# Editing a minibinder against an Enterococcaceae protein

The target is a large polyvalent protein-associated domain-containing protein from Enterococcaceae, possibly just one domain of it, and the binder is a 63-residue miniprotein.

Target sequence: MSVLDHDIKFRYQLLDRMRQDVGYCIRLIRNDKEENRKGDYTFLLNNHLWGGQEDHFKTMIDIWNSFSEEEKPEWYSLQQLNHDKAELEEISGMTLG

Starting binder: SEYEYSYSLVRENKEGEIYFIDVYEDDDGNLLVEILDSDLELVESFEAESEKEMFAEIKRILN

Here is the predicted structure of the unmutated complex.
Amino acid sequence: MSVLDHDIKFRYQLLDRMRQDVGYCIRLIRNDKEENRKGDYTFLLNNHLWGGQEDHFKTMIDIWNSFSEEEKPEWYSLQQLNHDKAELEEISGMTLG
Amino acid sequence: SEYEYSYSLVRENKEGEIYFIDVYEDDDGNLLVEILDSDLELVESFEAESEKEMFAEIKRILN
């Protein structure tokens, strides 16, 4: 069953949890940088983001685009999503899908 | 000591069913793991002594 085949309550919940996963990764890497630690974040991103492939943000975008304008959640935005992706790519040194 | 929320995970089983996973951590680094179905109902819980052990057990449970 595709993510997009689920009802709107599920898609809100999934988007919110996927957003929180990204936030966790960003905070953890920022803390490393604050402590002057450098790391390889492959394990972190592979295990804390969606699935075994680097399509976490693609899935978040698909969910976002599945909402009509009236359905779009007030607690997030495409601008914030794109910002989170760019920040995670920058601080991790990895390219995300 | 007591478990406190640490992070969550999202996983699929082989059949594409989606599960939400809440992970709690105590002061010693032990993990309490709660696996929820797509309706947010608890379907499994377990303890682990490390993330390595936790990820292995999640994979076993979700197949």

The site is mostly helical. The target offers hydrophobic and aromatic side chains, including Phe10, Leu14, Met18, Tyr24, Phe43 and the loop residue Trp50, alongside polar ones such as Gln13, Arg17, Gln20, Asn47 and His48. The binder meets them with its first two strands, a loop and a helix.

All structures and binding outcomes here are computed, and none has been measured. Each candidate is compared with the working design, the best version so far.

## 1. E12Y

Does E12Y tighten or loosen the binder's hold on the target? It is predicted to loosen it, so the starting binder remains the working design.

On the binder's first strand, Glu12 rests against target Trp50, and tyrosine does the same. The aromatic ring finds no additional partner, but the contacts don't explain the decline.

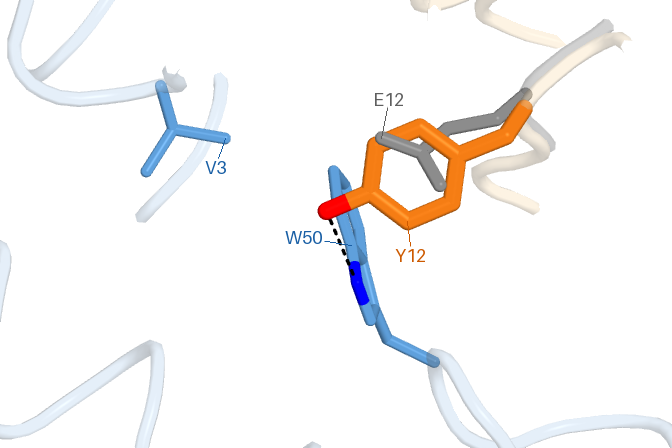
E12Y near target Val3 and Trp50, with the old side chain in gray, the new one in orange and target residues in blue. Here and below, any dashes link polar atoms that lie close in one sampled model; a bond that most other predictions lack is treated as absent in the text.

## 2. F55K

What does F55K do to recognition of the target? Predicted recognition suffers, and the edit is dropped.

Phe55, on the binder's helix, lies against target Phe43 and Asn47. With lysine there, the binder cannot be placed reliably. A flexible, charged chain is plausibly a poor substitute beside the target's aromatic ring.

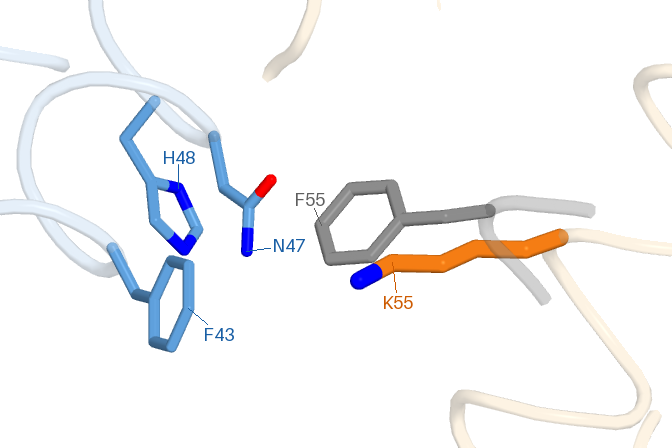
F55K near target Phe43, Asn47 and His48.

## 3. L36M + L40F

Would L36M + L40F leave binding unaffected? Yes, computed binding is essentially unchanged, and neither edit is kept.

On the binder's third strand, Met36 only grazes target Arg17, as leucine does. In the loop, Phe40 takes over Leu40's contact with target Gln13, while binder Phe20 loses touch with that glutamine. Neither replacement reaches a new partner.

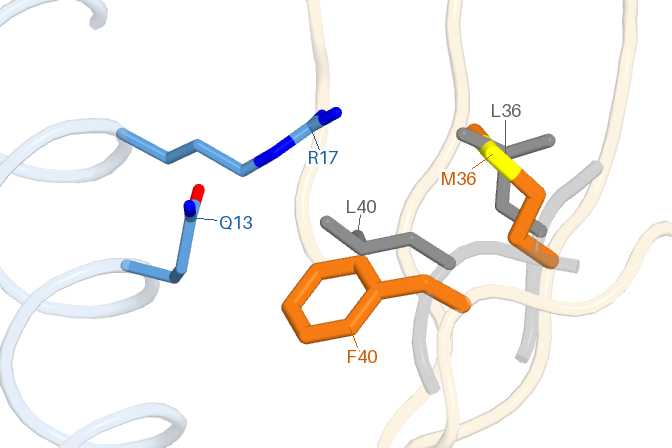
L36M + L40F near target Gln13 and Arg17.

## 4. S6M + S38E

Is binding stronger or weaker with S6M + S38E? It is predicted to be weaker, so the working design stands.

Binder Ser6 has no stable contact, and Met6 merely brushes target Tyr24. Glu38 keeps Ser38's contact with target Phe10 and adds a hydrogen bond to target His6, while binder Ser8 gains one to target Arg17. These gains don't account for the result, though exposed hydrogen bonds often earn little because water competes for them.

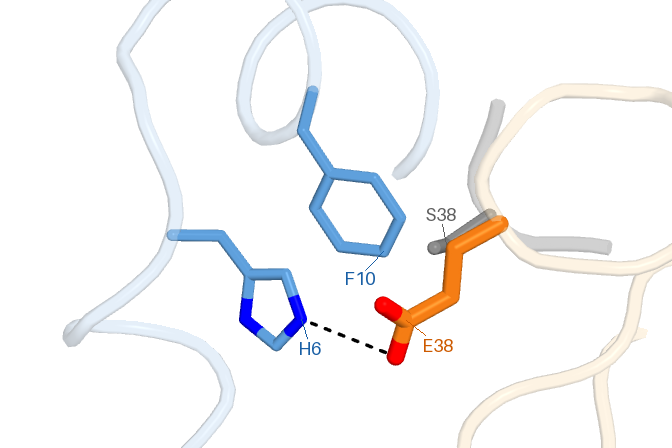
S38E near target His6 and Phe10.

## 5. L40D

How does L40D affect recognition? It looks essentially the same in the model, and leucine stays.

Binder Leu40 leans on target Gln13, whereas aspartate hydrogen-bonds to it. Glutamine offers both a short carbon chain and a polar amide, so the two interactions may be of similar value.

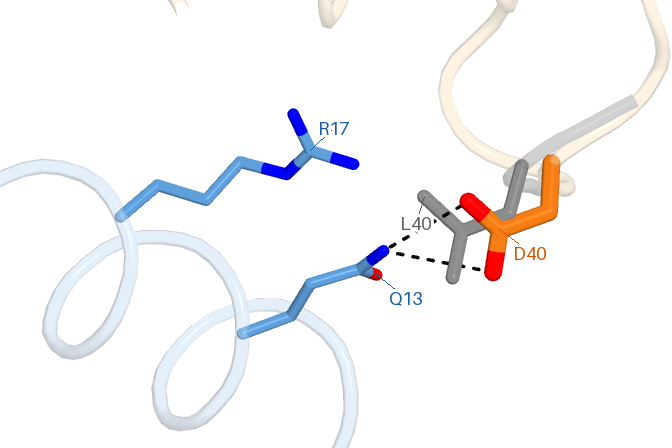
L40D near target Gln13 and Arg17.

## 6. D22W + S38V

Is binding unchanged by D22W + S38V? No, it is expected to drop, and both edits are discarded.

Asp22, on the binder's second strand, forms a salt bridge with target Arg17, and binder Ser38 touches target Phe10. The edited complex has no dependable predicted arrangement. Trading a charge partner for a bulky ring is a reasonable suspect, but valine could contribute too.

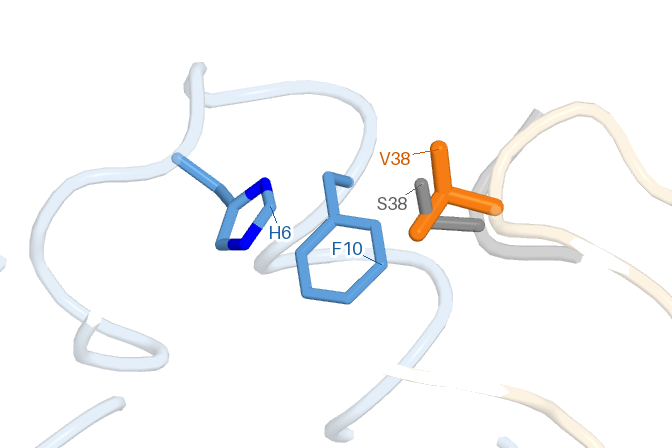
S38V near target His6 and Phe10.

## 7. S8V + S38P

Does S8V + S38P help or hurt binding? It helps greatly in the prediction, and both edits enter the working design.

Binder Ser8 only skims target Arg17 and Asp21, while Val8 settles against Arg17 and Gln20. Pro38 keeps serine's contact with target Phe10, and binder Tyr5 gains a hydrogen bond to target Gln20.

Valine suits a strand and can cover the carbon portions of long polar side chains. Proline may steady the loop while offering Phe10 a nonpolar ring. The edits arrive together, so neither can claim the gain alone.

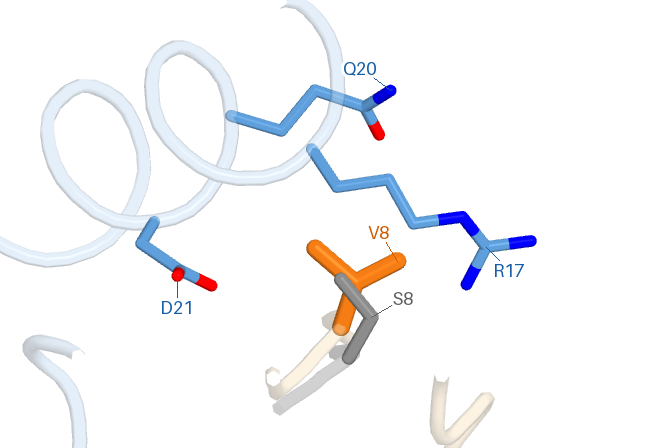
S8V near target Arg17, Gln20 and Asp21.

## 8. V10I

What happens to recognition with V10I? Modelled recognition improves, and the edit is carried forward.

Val10, on the binder's first strand, touches target Leu14 and Trp50. Isoleucine keeps both and also reaches Arg17 and Met18. Its extra carbon appears to fill spare room in this largely hydrophobic patch, while preserving the branched shape that strands favor.

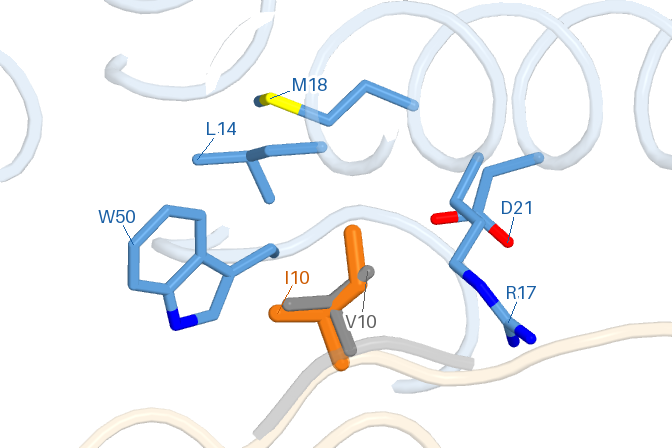
V10I near target Leu14, Arg17, Met18, Asp21 and Trp50.

## 9. R11K + L40G

Does binding stay the same with R11K + L40G? No, predicted binding falls, and the pair is set aside.

Binder Lys11 preserves Arg11's hydrogen bond to the backbone of target Asn47. Gly40, lacking a side chain, gives up leucine's contact with target Gln13. That loss or a floppier loop could explain the decline, although the lysine's effect isn't isolated.

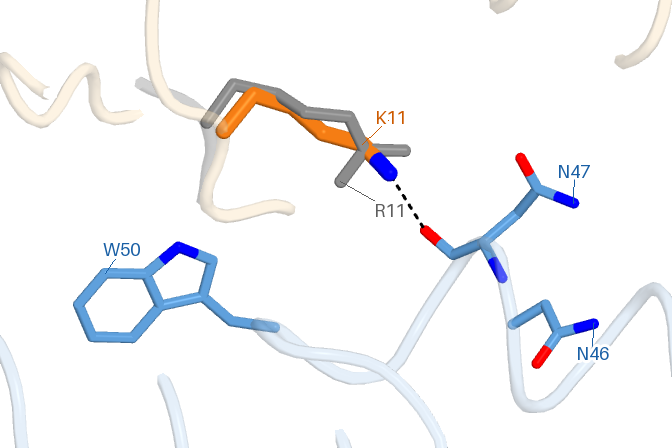
R11K near target Asn46, Asn47 and Trp50.

## 10. E49K

Does binding rise or fall after E49K? Neither, as the computed result is about equal, and glutamate remains.

Neither side chain makes a lasting target contact from this binder loop, which is probably why even a charge reversal matters so little.

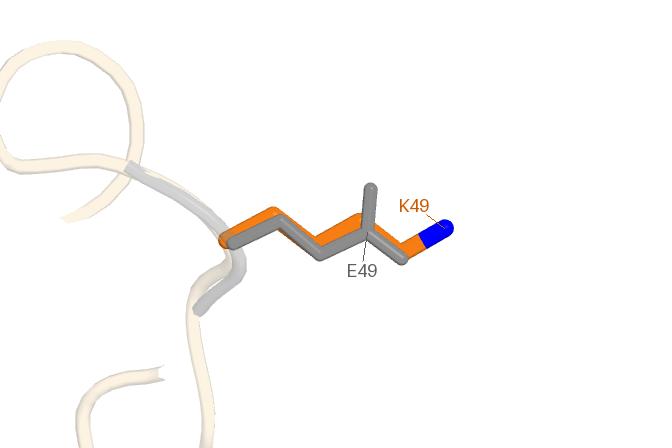
E49K, with no target residue close enough to draw.

## 11. L40Y + F55D

How does recognition respond to L40Y + F55D? It suffers badly in the prediction, and neither edit is retained.

Binder Tyr40 keeps leucine's contact with target Gln13, adds one with Lys9 and hydrogen-bonds to the backbone of Lys9 and Phe10. Binder Glu12 also gains a hydrogen bond to target Trp50. Asp55, however, loses phenylalanine's contact with target Phe43 and scarcely reaches Asn47. Given the F55K result, a charge replacing the hydrophobic residue at 55 seems the likelier cause.

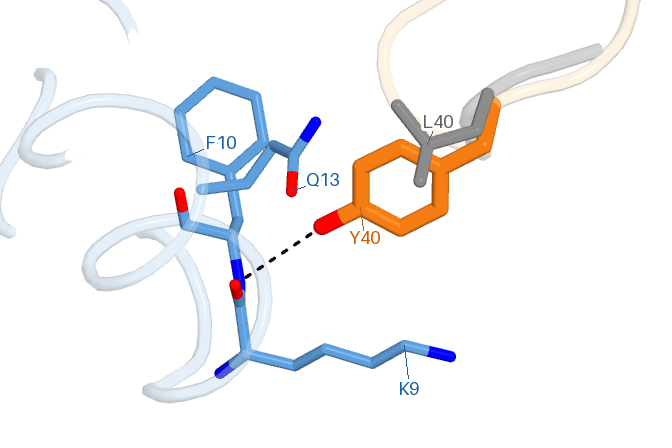
L40Y near target Lys9, Phe10 and Gln13.

## 12. N13D

Would N13D leave binding as it is? Yes, the model shows essentially no effect, and the edit is not adopted.

Binder Asn13 lies on the first strand, but neither it nor aspartate engages the target consistently. The added charge seems to have nothing to act on.

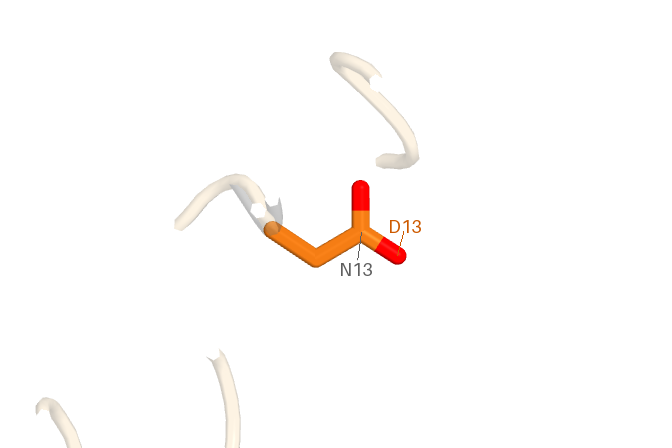
N13D, with no target residue near enough to show.

## 13. D22Y + F55Q

Does D22Y + F55Q strengthen or weaken binding? It sharply weakens predicted binding, so the working design is unchanged.

Binder Tyr22 lies against target Arg17 and hydrogen-bonds to it, but cannot supply aspartate's salt bridge. Gln55 retains target Asn47 while losing Phe43, and binder Ile18 picks up target Val3. The missing charge pair, the missing hydrophobic contact or both may be responsible.

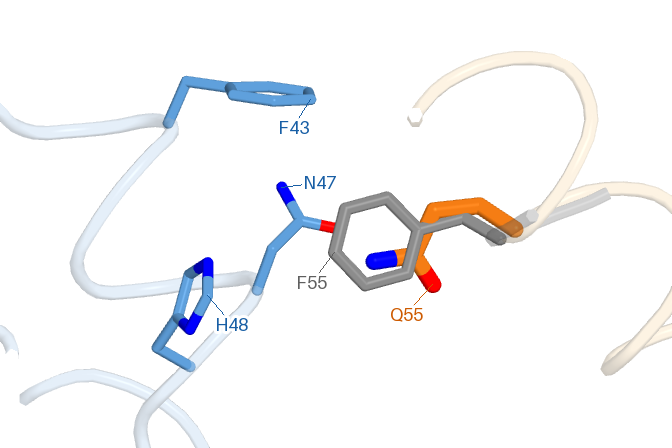
F55Q near target Phe43, Asn47 and His48.

## 14. Y7T

What is the effect of Y7T on recognition? Computed recognition becomes far worse, and tyrosine stays.

Tyr7, on the binder's first strand, spans target Tyr24 and His48. Threonine reaches only Tyr24, and although binder Phe55 now touches His48, this evidently does not compensate. The large ring seems valuable because it can lie against both aromatic neighbors at once.

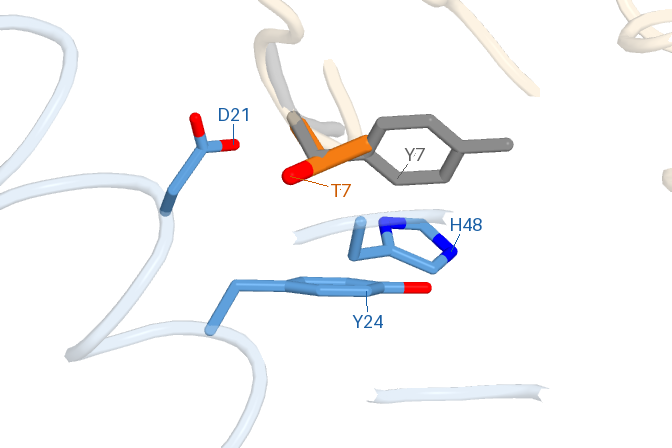
Y7T near target Asp21, Tyr24 and His48.

## 15. F20Y + F55L

Is binding unaffected by F20Y + F55L? No, it is predicted to drop, and the pair is rejected.

Phe20, on the binder's second strand, nestles among target Phe10, Gln13, Leu14 and Arg17. Tyrosine keeps only Gln13 and Arg17, suggesting that its hydroxyl fits poorly beside the hydrophobic partners. Leu55 still meets target Phe43 and Asn47, as phenylalanine does. Elsewhere, binder Val8 renews its contact with target Gln20 and the backbone of binder Pro38 hydrogen-bonds to target Gln13, without making up the difference.

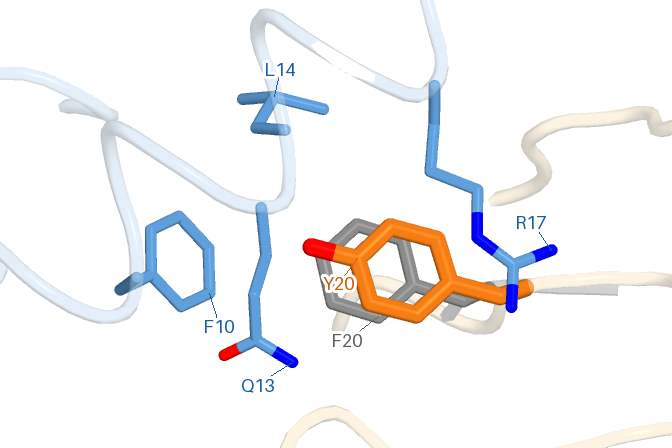
F20Y near target Phe10, Gln13, Leu14 and Arg17.

## 16. Y5H + F55L

Does the binder hold the target more or less firmly with Y5H + F55L? More firmly, according to the prediction, and both edits join the working design.

Binder His5 loses tyrosine's hydrogen bond to target Gln20 and now only brushes it, while binder Val8 again makes contact there. Leu55 touches target Asn47 but no longer Phe43. These contacts don't readily explain the gain. The result does show that leucine is acceptable at 55 in this setting, which points toward F20Y as the problem in the previous candidate.

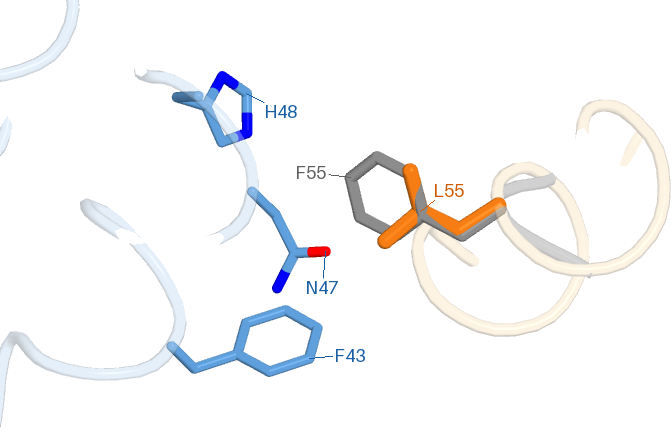
F55L near target Phe43, Asn47 and His48.

## 17. V8I + R11I

How does V8I + R11I affect recognition? Modelled recognition falls steeply, and both edits are left behind.

Binder Ile8 keeps valine's contact with target Arg17 but exchanges Gln20 for Asp21. Ile11 cannot make arginine's hydrogen bond to the backbone of target Asn47 and finds no stable partner. Binder Glu12 also loses target Trp50, and binder Leu55 loses Asn47. This side of the interface may loosen without the hydrogen bond, though extra bulk at 8 could also shift the fit.

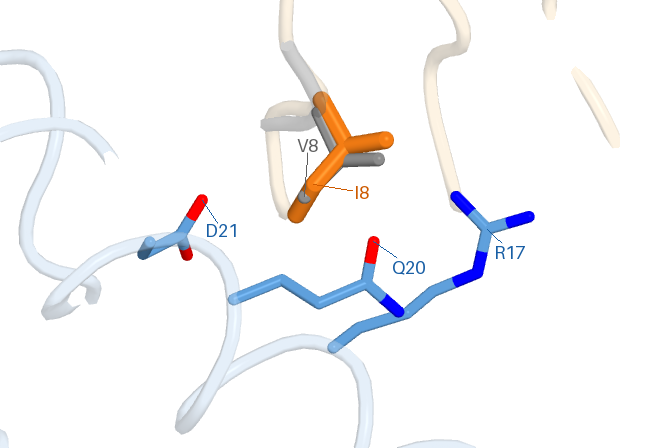
V8I near target Arg17, Gln20 and Asp21.

## 18. I10V + E51D

Would binding hold steady with I10V + E51D? No, a large drop is predicted, and the working design stands.

Binder Val10 retains target Leu14 and Trp50 but gives up Arg17 and Met18, undoing the earlier gain. On the binder's helix, Glu51 hydrogen-bonds to target His48, whereas the shorter aspartate makes no lasting contact. Each edit removes just one carbon, and both losses of reach may contribute.

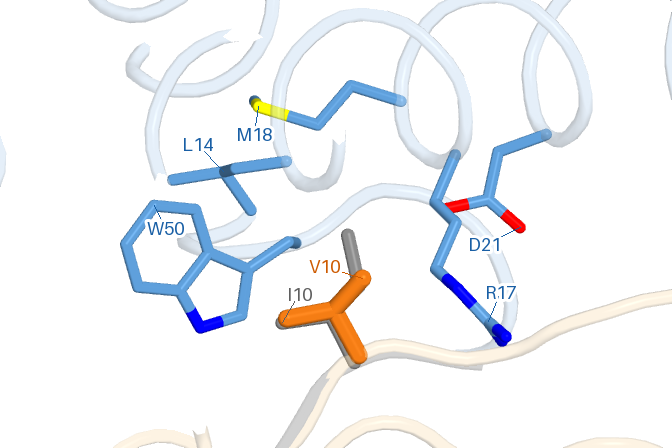
I10V near target Leu14, Arg17, Met18, Asp21 and Trp50.

## The final design

The best design is candidate 16, which carries Y5H + S8V + V10I + S38P + F55L. It is predicted to bind far better than the starting binder, and its interface is modelled with confidence.

Final binder: SEYEHSYVLIRENKEGEIYFIDVYEDDDGNLLVEILDPDLELVESFEAESEKEMLAEIKRILN

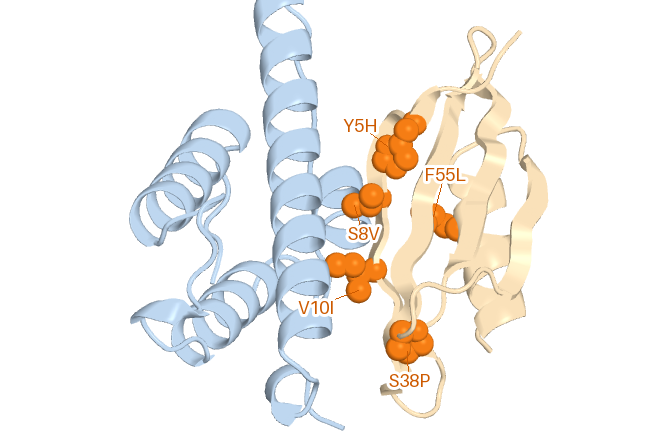
The final complex, with the target in pale blue, the binder in pale orange and side chains that differ from the start as orange spheres.

## What this target wants from a binder

The predictions favor close hydrophobic and aromatic contact along the binder's first strand. Single edits give the clearest evidence: Tyr7 should span target Tyr24 and His48, and isoleucine beats valine at 10, beside target Leu14, Met18 and Trp50. Binder Val8 and Pro38 are favored as a pair, and Glu12 is preferred over tyrosine.

Paired edits suggest, less directly, keeping binder Phe20 against target Phe10 and Leu14. They also support preserving the polar links from binder Asp22 to target Arg17, binder Arg11 to the backbone of target Asn47, and binder Glu51 to target His48.

At binder position 55, the predictions favor a hydrophobic residue, either phenylalanine or, alongside His5, leucine. Every candidate with a charged or polar residue there fares worse. Position 40 accepts varied side chains that reach target Gln13, while charge changes at 13 and 49 bring no evident benefit.

Avoid shortening side chains that bridge neighboring target residues, and be wary of trading an established hydrophobic contact or salt bridge for new hydrogen bonds, which do not by themselves ensure better predicted binding.